# Mutating a minibinder against PqqD

The target is the pyrroloquinoline quinone biosynthesis peptide chaperone PqqD from Alphaproteobacteria.

Target sequence: MRPEIAAGSVPRLPRHVKLRHDKARDRWLILVPERVLVPDDTAVAVLSRVDGTRSVQEIAEDLAQTYQAPVDVILKDSVALLQDLADKGFLAVTEANHA

Starting binder sequence: SIEGELPTDDEFIEYYGDQLSSVSKKLRKKALKKTLKIVSDYREYLRIGKKTPAGLRAKRKFEKMVKIADKEFGKGNPLKFVKKLLKL

Folding the sequences together gives this model.
Amino acid sequence: MRPEIAAGSVPRLPRHVKLRHDKARDRWLILVPERVLVPDDTAVAVLSRVDGTRSVQEIAEDLAQTYQAPVDVILKDSVALLQDLADKGFLAVTEANHA
Amino acid sequence: SIEGELPTDDEFIEYYGDQLSSVSKKLRKKALKKTLKIVSDYREYLRIGKKTPAGLRAKRKFEKMVKIADKEFGKGNPLKFVKKLLKL
Repeated sequence: MRPEIAAGSVPRLPRHVKLRHDKARDRWLILVPERVLVPDDTAVAVLSRVDGTRSVQEIAEDLAQTYQAPVDVILKDSVALLQDLADKGFLAVTEANHA
Repeated sequence: SIEGELPTDDEFIEYYGDQLSSVSKKLRKKALKKTLKIVSDYREYLRIGKKTPAGLRAKRKFEKMVKIADKEFGKGNPLKFVKKLLKL
């Protein structure tokens, strides 16, 4: 099942997906059963706020405030990133049907 | 953007070891040994680049392991992962 990601979606990392900081190389890794993904800084900023409680809109507002950047740009980029992960089976949505 | 590659042995140990942290130390060691053997056989298949019968069995076994991991770790069932893994 591939969820459709929108501003109102509440994303979470499934238990088979781990976000880890590799201290030896000072970079973040996404670990899944068959591969290692290396997210860029923008992806890390979004994913570190993915907690199963905040919508993508709320995450984008937090990032916009933190980085003093346009929320609409951050929202569009966040949705695209999270949709790509969802298509790969590496992101789930927590009951977005009330949005 | 995000790109992926086949993990090193250390990365496999880190991931599977973490996912199996609640399983007994004895079973965890047995599962990690089996996992690394499956990965090693799959890497050899990829290195040779030919569809030998042994290579295809290695590929199917790796794919089965991944499907079991996706399902059982996703459900928070590491012991079920180990039980199914050891039957491969």

All structures and outcomes here are computed predictions, and no binding has been measured.

## E11F and F73Y

Binder Glu11 forms a salt bridge with target Arg25 and touches Val36, while binder Phe73 rests against target His16. What happens when they become phenylalanine and tyrosine?

Prediction: The variant is strongly disfavored by the calculation. It has no reliable placement on the target, so contacts cannot show which mutation is responsible.

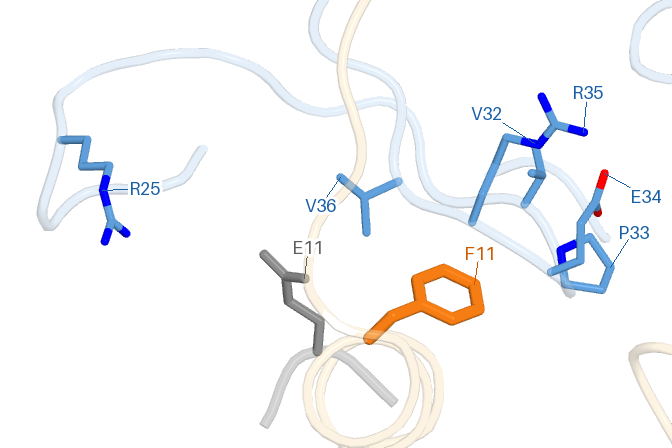
E11F, with the old side chain gray, the new one orange, and target residues including Arg25 and Val36 blue. Each close-up shows one of several predicted models, with close polar atoms joined by dashes; the description keeps to bonds found in a majority of the models.

## G76D

Gly76, in a binder loop, only grazes target Arg15. How does an aspartate fare beside that positive charge?

Prediction: A large predicted loss, with no dependable bound structure. The loop may need a backbone shape that glycine adopts more easily.

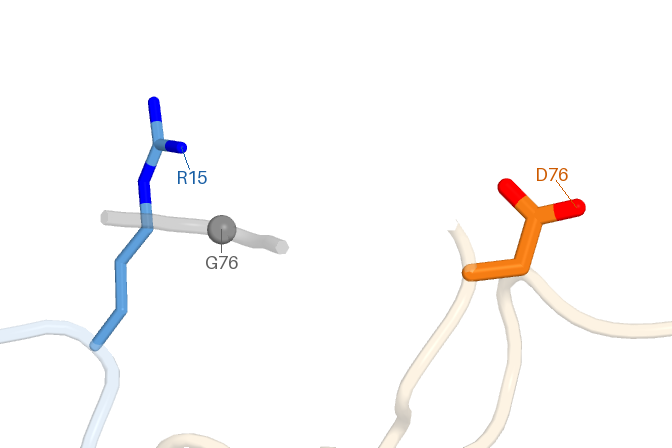
G76D near target Arg15, with the variant laid onto the parent's pose.

## F62R and F73I

On the binder's third helix, Phe62 lies against target Glu34 and Phe73 against target His16. What if arginine and isoleucine replace these rings?

Prediction: This variant is expected to be a weaker binder. Its docking is uncertain, and the effects of the two mutations cannot be separated.

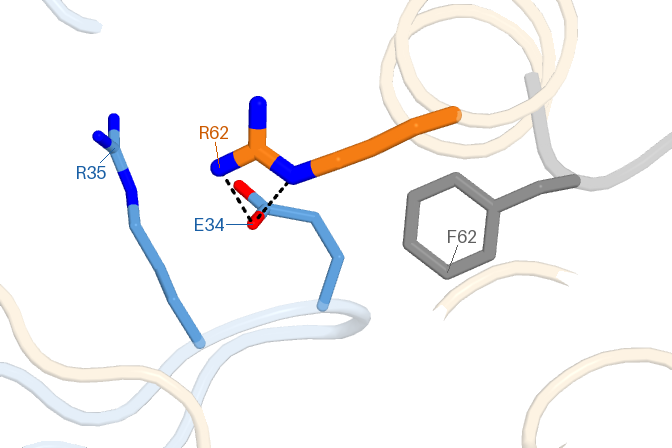
F62R beside target Glu34 and Arg35.

## E5R

Glu5, in the binder's strand, shares a backbone hydrogen bond with target Val36. Does reversing its charge matter?

Prediction: The mutation is computed to be favorable, and this variant becomes the parent sequence for what follows. Arg5 keeps the backbone bond and lays its side chain against Val36, which may steady the strand pairing. Binder Glu14 also trades contact with target Leu31 for a salt bridge to Arg20.

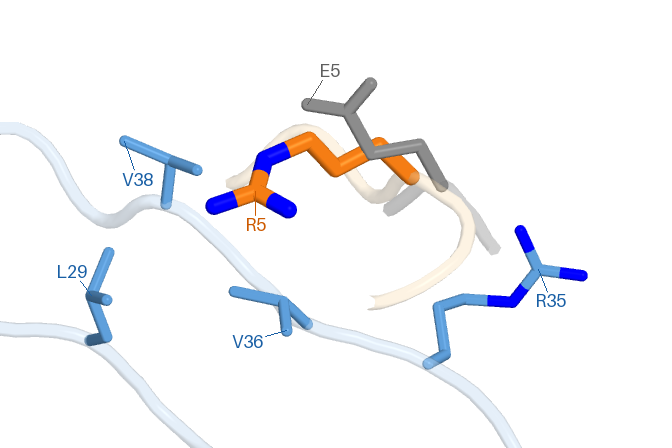
E5R with target Leu29, Arg35, Val36 and Val38.

## E14D and V39H

Glu14, in the binder's first helix, pairs with target Arg20, while Val39, in its second, has no consistent target contact. What comes of shortening the acid and replacing the valine with histidine?

Prediction: A predicted gain, and both mutations are carried forward. Asp14 retains the salt bridge and His39 finds no steady partner, so the contacts leave the improvement unexplained.

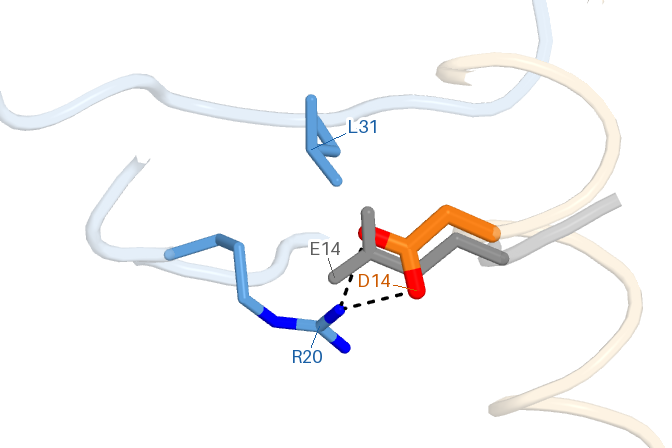
E14D near target Arg20 and Leu31.

## R5V

Binder Arg5 leans on target Val36 but lies near the similarly charged target Arg27. How does valine, a neutral residue common in strands, compare?

Prediction: Valine is disfavored by the calculation, so Arg5 stays. The backbone bond survives, but side-chain contact with Val36 disappears, and binder Ile2 loses touch with target Ala43 and Leu85. Reach may matter more here than charge.

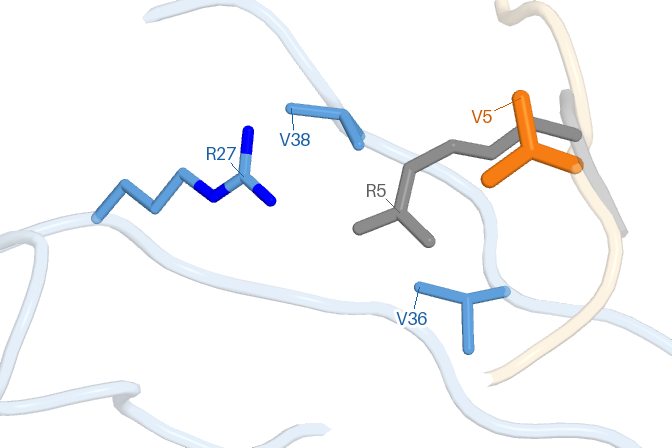
R5V with target Arg27, Val36 and Val38.

## I13K and V66I

Ile13, in the binder's first helix, makes no lasting target contact, and Val66, in its third, touches target Glu34. What do lysine and isoleucine do in their places?

Prediction: The calculation is essentially indifferent, and the parent sequence stands. Ile66 additionally reaches target Pro33, to no evident benefit, while Lys13 stays off the interface.

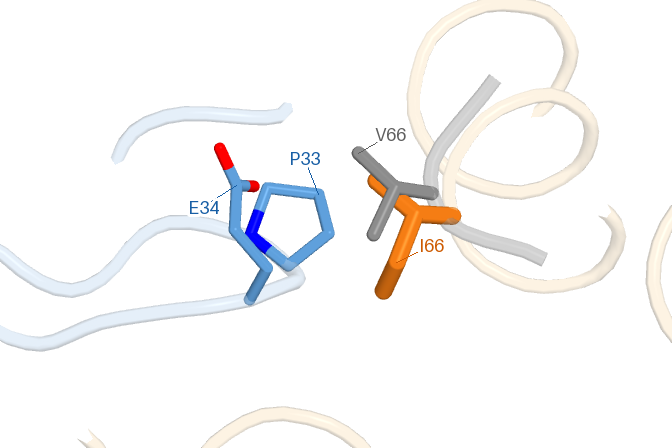
V66I beside target Pro33 and Glu34.

## F73Y

Binder Phe73 sits against target His16. What is the effect of adding a hydroxyl to its ring, with no other mutation?

Prediction: The variant is expected to be a much weaker binder. Tyr73 still meets His16, and binder Val66 gains contact with target Pro33, so the contacts offer no clear cause. The site may poorly accommodate a polar group, which would also fit the earlier result for E11F with F73Y.

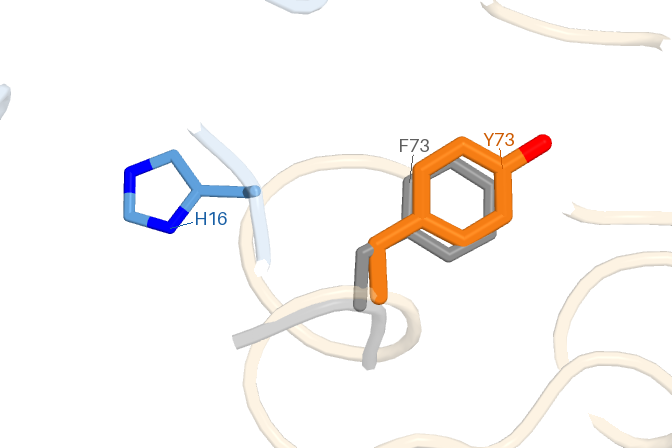
F73Y next to target His16.

## F12I and D70R

Phe12, in the binder's first helix, brushes target Pro33. Asp70, in its third, puts a negative charge close to target Glu34. What follows when they become isoleucine and arginine?

Prediction: The pair is favored by the calculation and joins the parent sequence. Arg70 forms a salt bridge with target Glu34, hydrogen bonds to the Lys88 backbone, and nestles against His16, Pro33 and Phe90. Binder His39 now engages target Pro33 and Glu34, while Ile12 has no steady contact. Replacing repulsion with attraction and packing is a plausible cause, though neither mutation is tested alone.

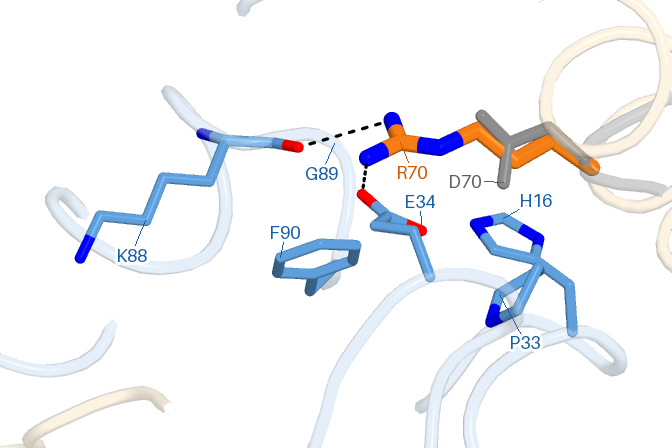
D70R among target His16, Pro33, Glu34, Lys88 and Phe90.

## Q19W and R70H

Gln19, in the binder's first helix, hydrogen bonds to the backbone of target Arg15, and binder Arg70 pairs with target Glu34. How do tryptophan and histidine compare?

Prediction: Together they are computed to be unfavorable. Trp19 lies against target Arg15 and Lys18 without the backbone bond. His70 hydrogen bonds to target His16 and Glu34 but lacks the salt bridge and the link to Lys88. The polar contacts lost at either position could account for the result.

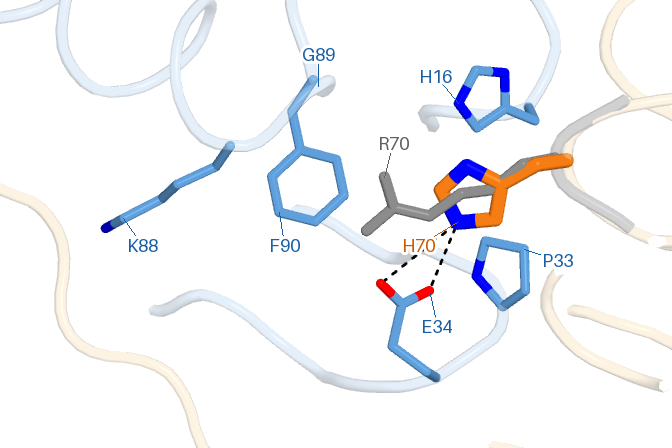
R70H with target His16, Pro33, Glu34, Lys88 and Phe90.

## E11D and D14H

Binder Glu11 touches target Val36, and binder Asp14 pairs with target Arg20. What if the first acid is shortened and the second becomes histidine?

Prediction: There is no appreciable predicted change, and neither mutation is kept. Asp11 still reaches Val36, and His14 hydrogen bonds to Arg20, which also loses its salt bridge with binder Asp18. Charge pairing with Arg20 appears replaceable.

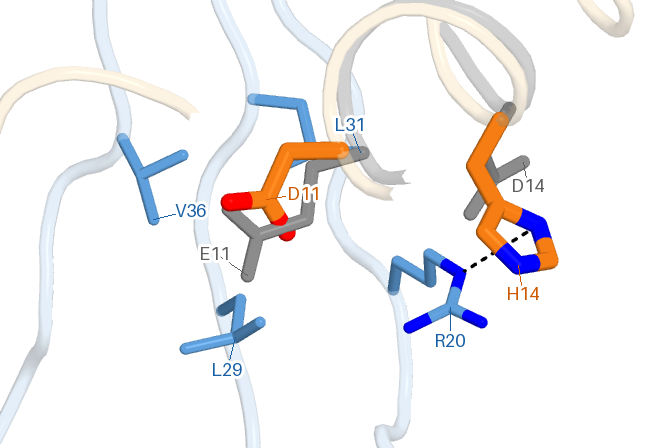
E11D and D14H near target Arg20, Leu29, Leu31 and Val36.

## R5Y and H39F

Binder Arg5 lies along target Val36, while binder His39 bonds to the backbone of target Pro33 and touches Glu34. What happens with tyrosine and phenylalanine here?

Prediction: The pair is computed to be about neutral, leaving the parent sequence in place. Tyr5 keeps the backbone bond and contacts target Val36 and Val38. Phe39 still touches Glu34 but cannot make the hydrogen bond. Gains and losses may cancel.

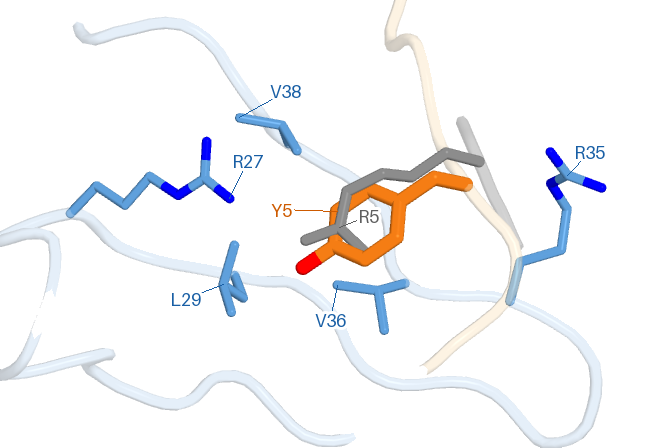
R5Y with target Arg27, Arg35, Val36 and Val38.

## D18E

Asp18, in the binder's first helix, forms salt bridges with target Lys18 and Arg20. Does a longer acid make a difference?

Prediction: Expected binding is about the same, and Asp18 stays. The glutamate preserves the bridges and adds packing against target Lys18. These flexible basic partners can probably adjust to either length.

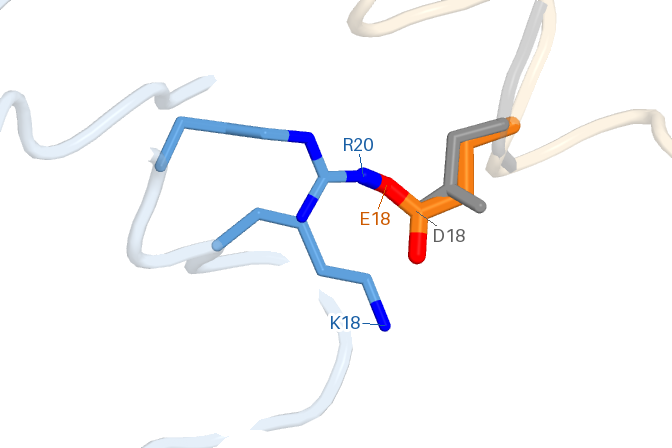
D18E beside target Lys18 and Arg20.

## R5I and P7Y

Binder Arg5 contacts target Val36, and Pro7, in the following loop, rests on target Arg35. How do isoleucine and tyrosine fare?

Prediction: Neither a clear gain nor a clear loss is predicted, so the parent sequence is retained. Ile5 touches target Val36 and Val38, while Tyr7 bonds to the backbone of target Val32 and lies across Glu34, Arg35 and Val36. Losses elsewhere, including binder Asp18's bridge to target Lys18, may offset these additions.

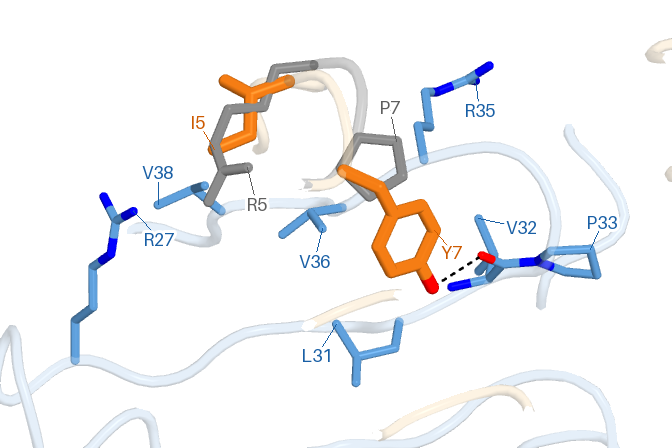
R5I and P7Y with target Val32, Arg35, Val36 and Val38.

## Y15R

Tyr15, in the binder's first helix, hydrogen bonds to the backbone of target His16 and sits among His16, Lys18, Leu31, Val32 and Pro33. What does arginine do in this setting?

Prediction: The mutation is computed to be highly unfavorable. The arginine keeps most of these neighbors but loses the hydrogen bond and the Pro33 contact, and binder Asp18 parts from target Arg20. A flexible cation near target Lys18 is probably a poor substitute for the ring and its hydroxyl.

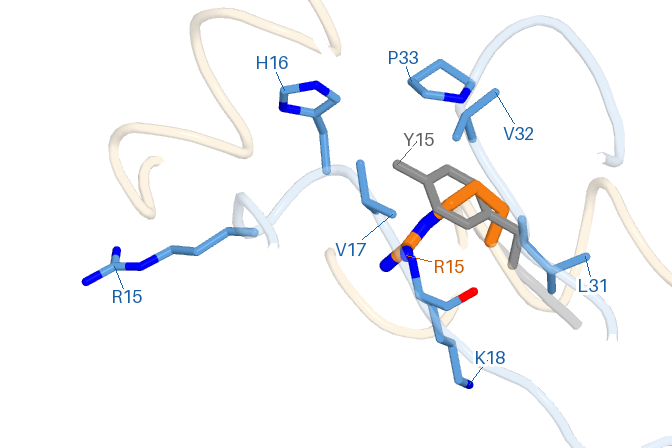
Y15R among target His16, Lys18, Leu31, Val32 and Pro33.

## R70Y and G74A

Binder Arg70 pairs with target Glu34 amid His16, Pro33 and Phe90, while Gly74, on the same helix, skims target Arg15 and His16. What if they become tyrosine and alanine?

Prediction: The variant is expected to bind about as well as the parent sequence, which stays. Tyr70 keeps the surrounding packing and hydrogen bonds to Glu34, and Ala74 meets His16. This suggests the salt bridge itself is dispensable.

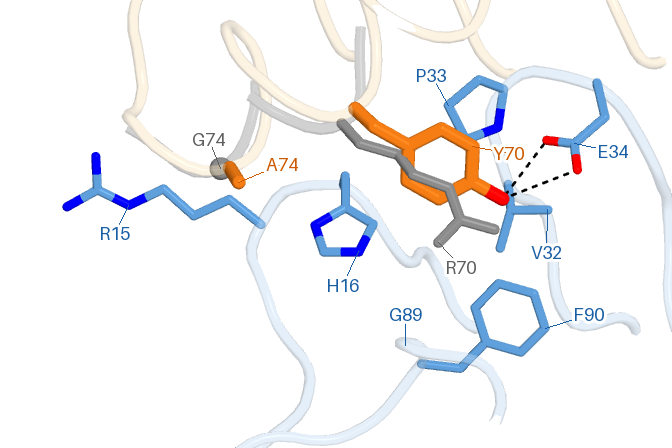
R70Y and G74A near target Arg15, His16, Pro33, Glu34 and Phe90.

## E3V and R70Y

Glu3, in the binder's strand, pairs backbone to backbone with target Val38, and binder Arg70 bridges to target Glu34. What results from valine at the first site and tyrosine at the second?

Prediction: The calculation shows no real preference, and neither mutation is adopted. Val3 maintains the strand bond, which needs no particular side chain. Tyr70 again bonds to Glu34 and contacts target His16, Pro33 and Phe90, apparently standing in for arginine.

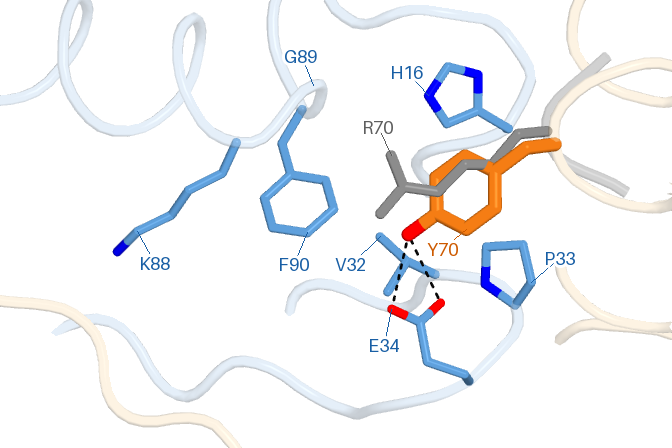
R70Y with target His16, Pro33, Glu34, Lys88 and Phe90.

## G4N

Gly4, in the binder's strand, makes only glancing contact with target Arg35, Val36 and Leu37. What does an asparagine side chain change?

Prediction: Computed binding is essentially unchanged, and Gly4 remains. Asn4 hydrogen bonds to Arg35 and touches Leu37, but the new bond may merely replace one with water.

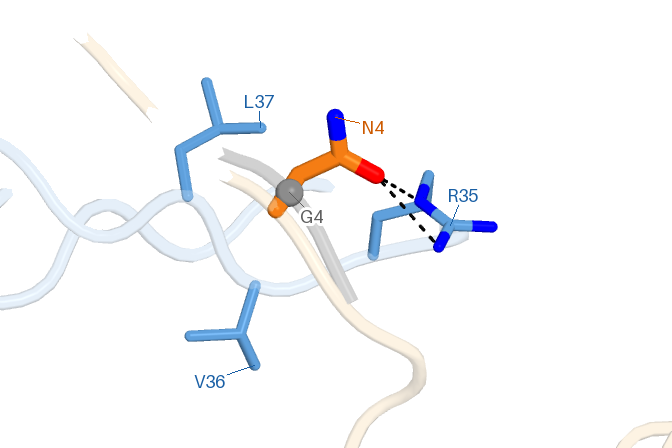
G4N beside target Arg35, Val36 and Leu37.

## E5R, F12I, E14D, V39H and D70R together

The best design of the series carries these five mutations. It is strongly favored over the start by the calculation, and its interface is predicted with confidence.

Final binder sequence: SIEGRLPTDDEIIDYYGDQLSSVSKKLRKKALKKTLKIHSDYREYLRIGKKTPAGLRAKRKFEKMVKIARKEFGKGNPLKFVKKLLKL

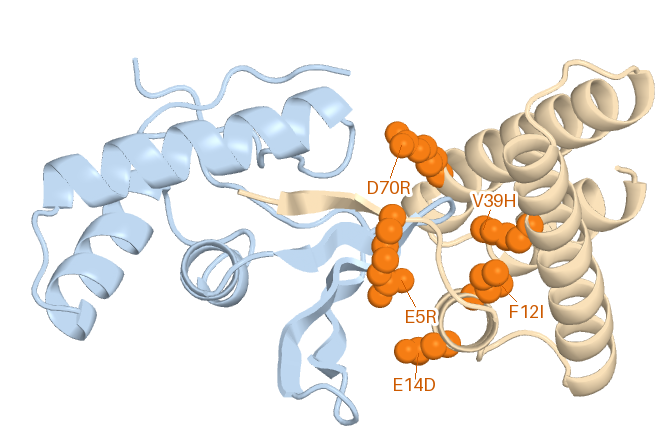
The whole final complex, with the target pale blue, the binder pale orange, and side chains that differ from the start as orange spheres.

The predictions favor a binder whose strand pairs with target Val36 and Val38, with hydrophobic binder Ile2 tucked among target Leu37, Pro39, Ala43, Leu81 and Leu85. Binder position 5 appears to need a side chain that lies against Val36, as arginine, tyrosine and isoleucine do and glutamate and valine do not.

The helices gather around target His16, Pro33 and Glu34. Here the predictions favor keeping binder Tyr15 and Phe73, and giving position 70 a large residue, such as arginine or tyrosine, that both packs and bonds to Glu34. Binder Tyr16 and Gln19 supply hydrogen bonds to the target backbone, while the acids at binder positions 14 and 18 face target Arg20 and Lys18 and tolerate some variation.

The binder mutations most clearly disfavored are Y15R, F73Y and G76D, and an acid at position 70 is probably best avoided too. Extra contacts at positions 4, 7 and 66 bring no predicted advantage in the variants tried.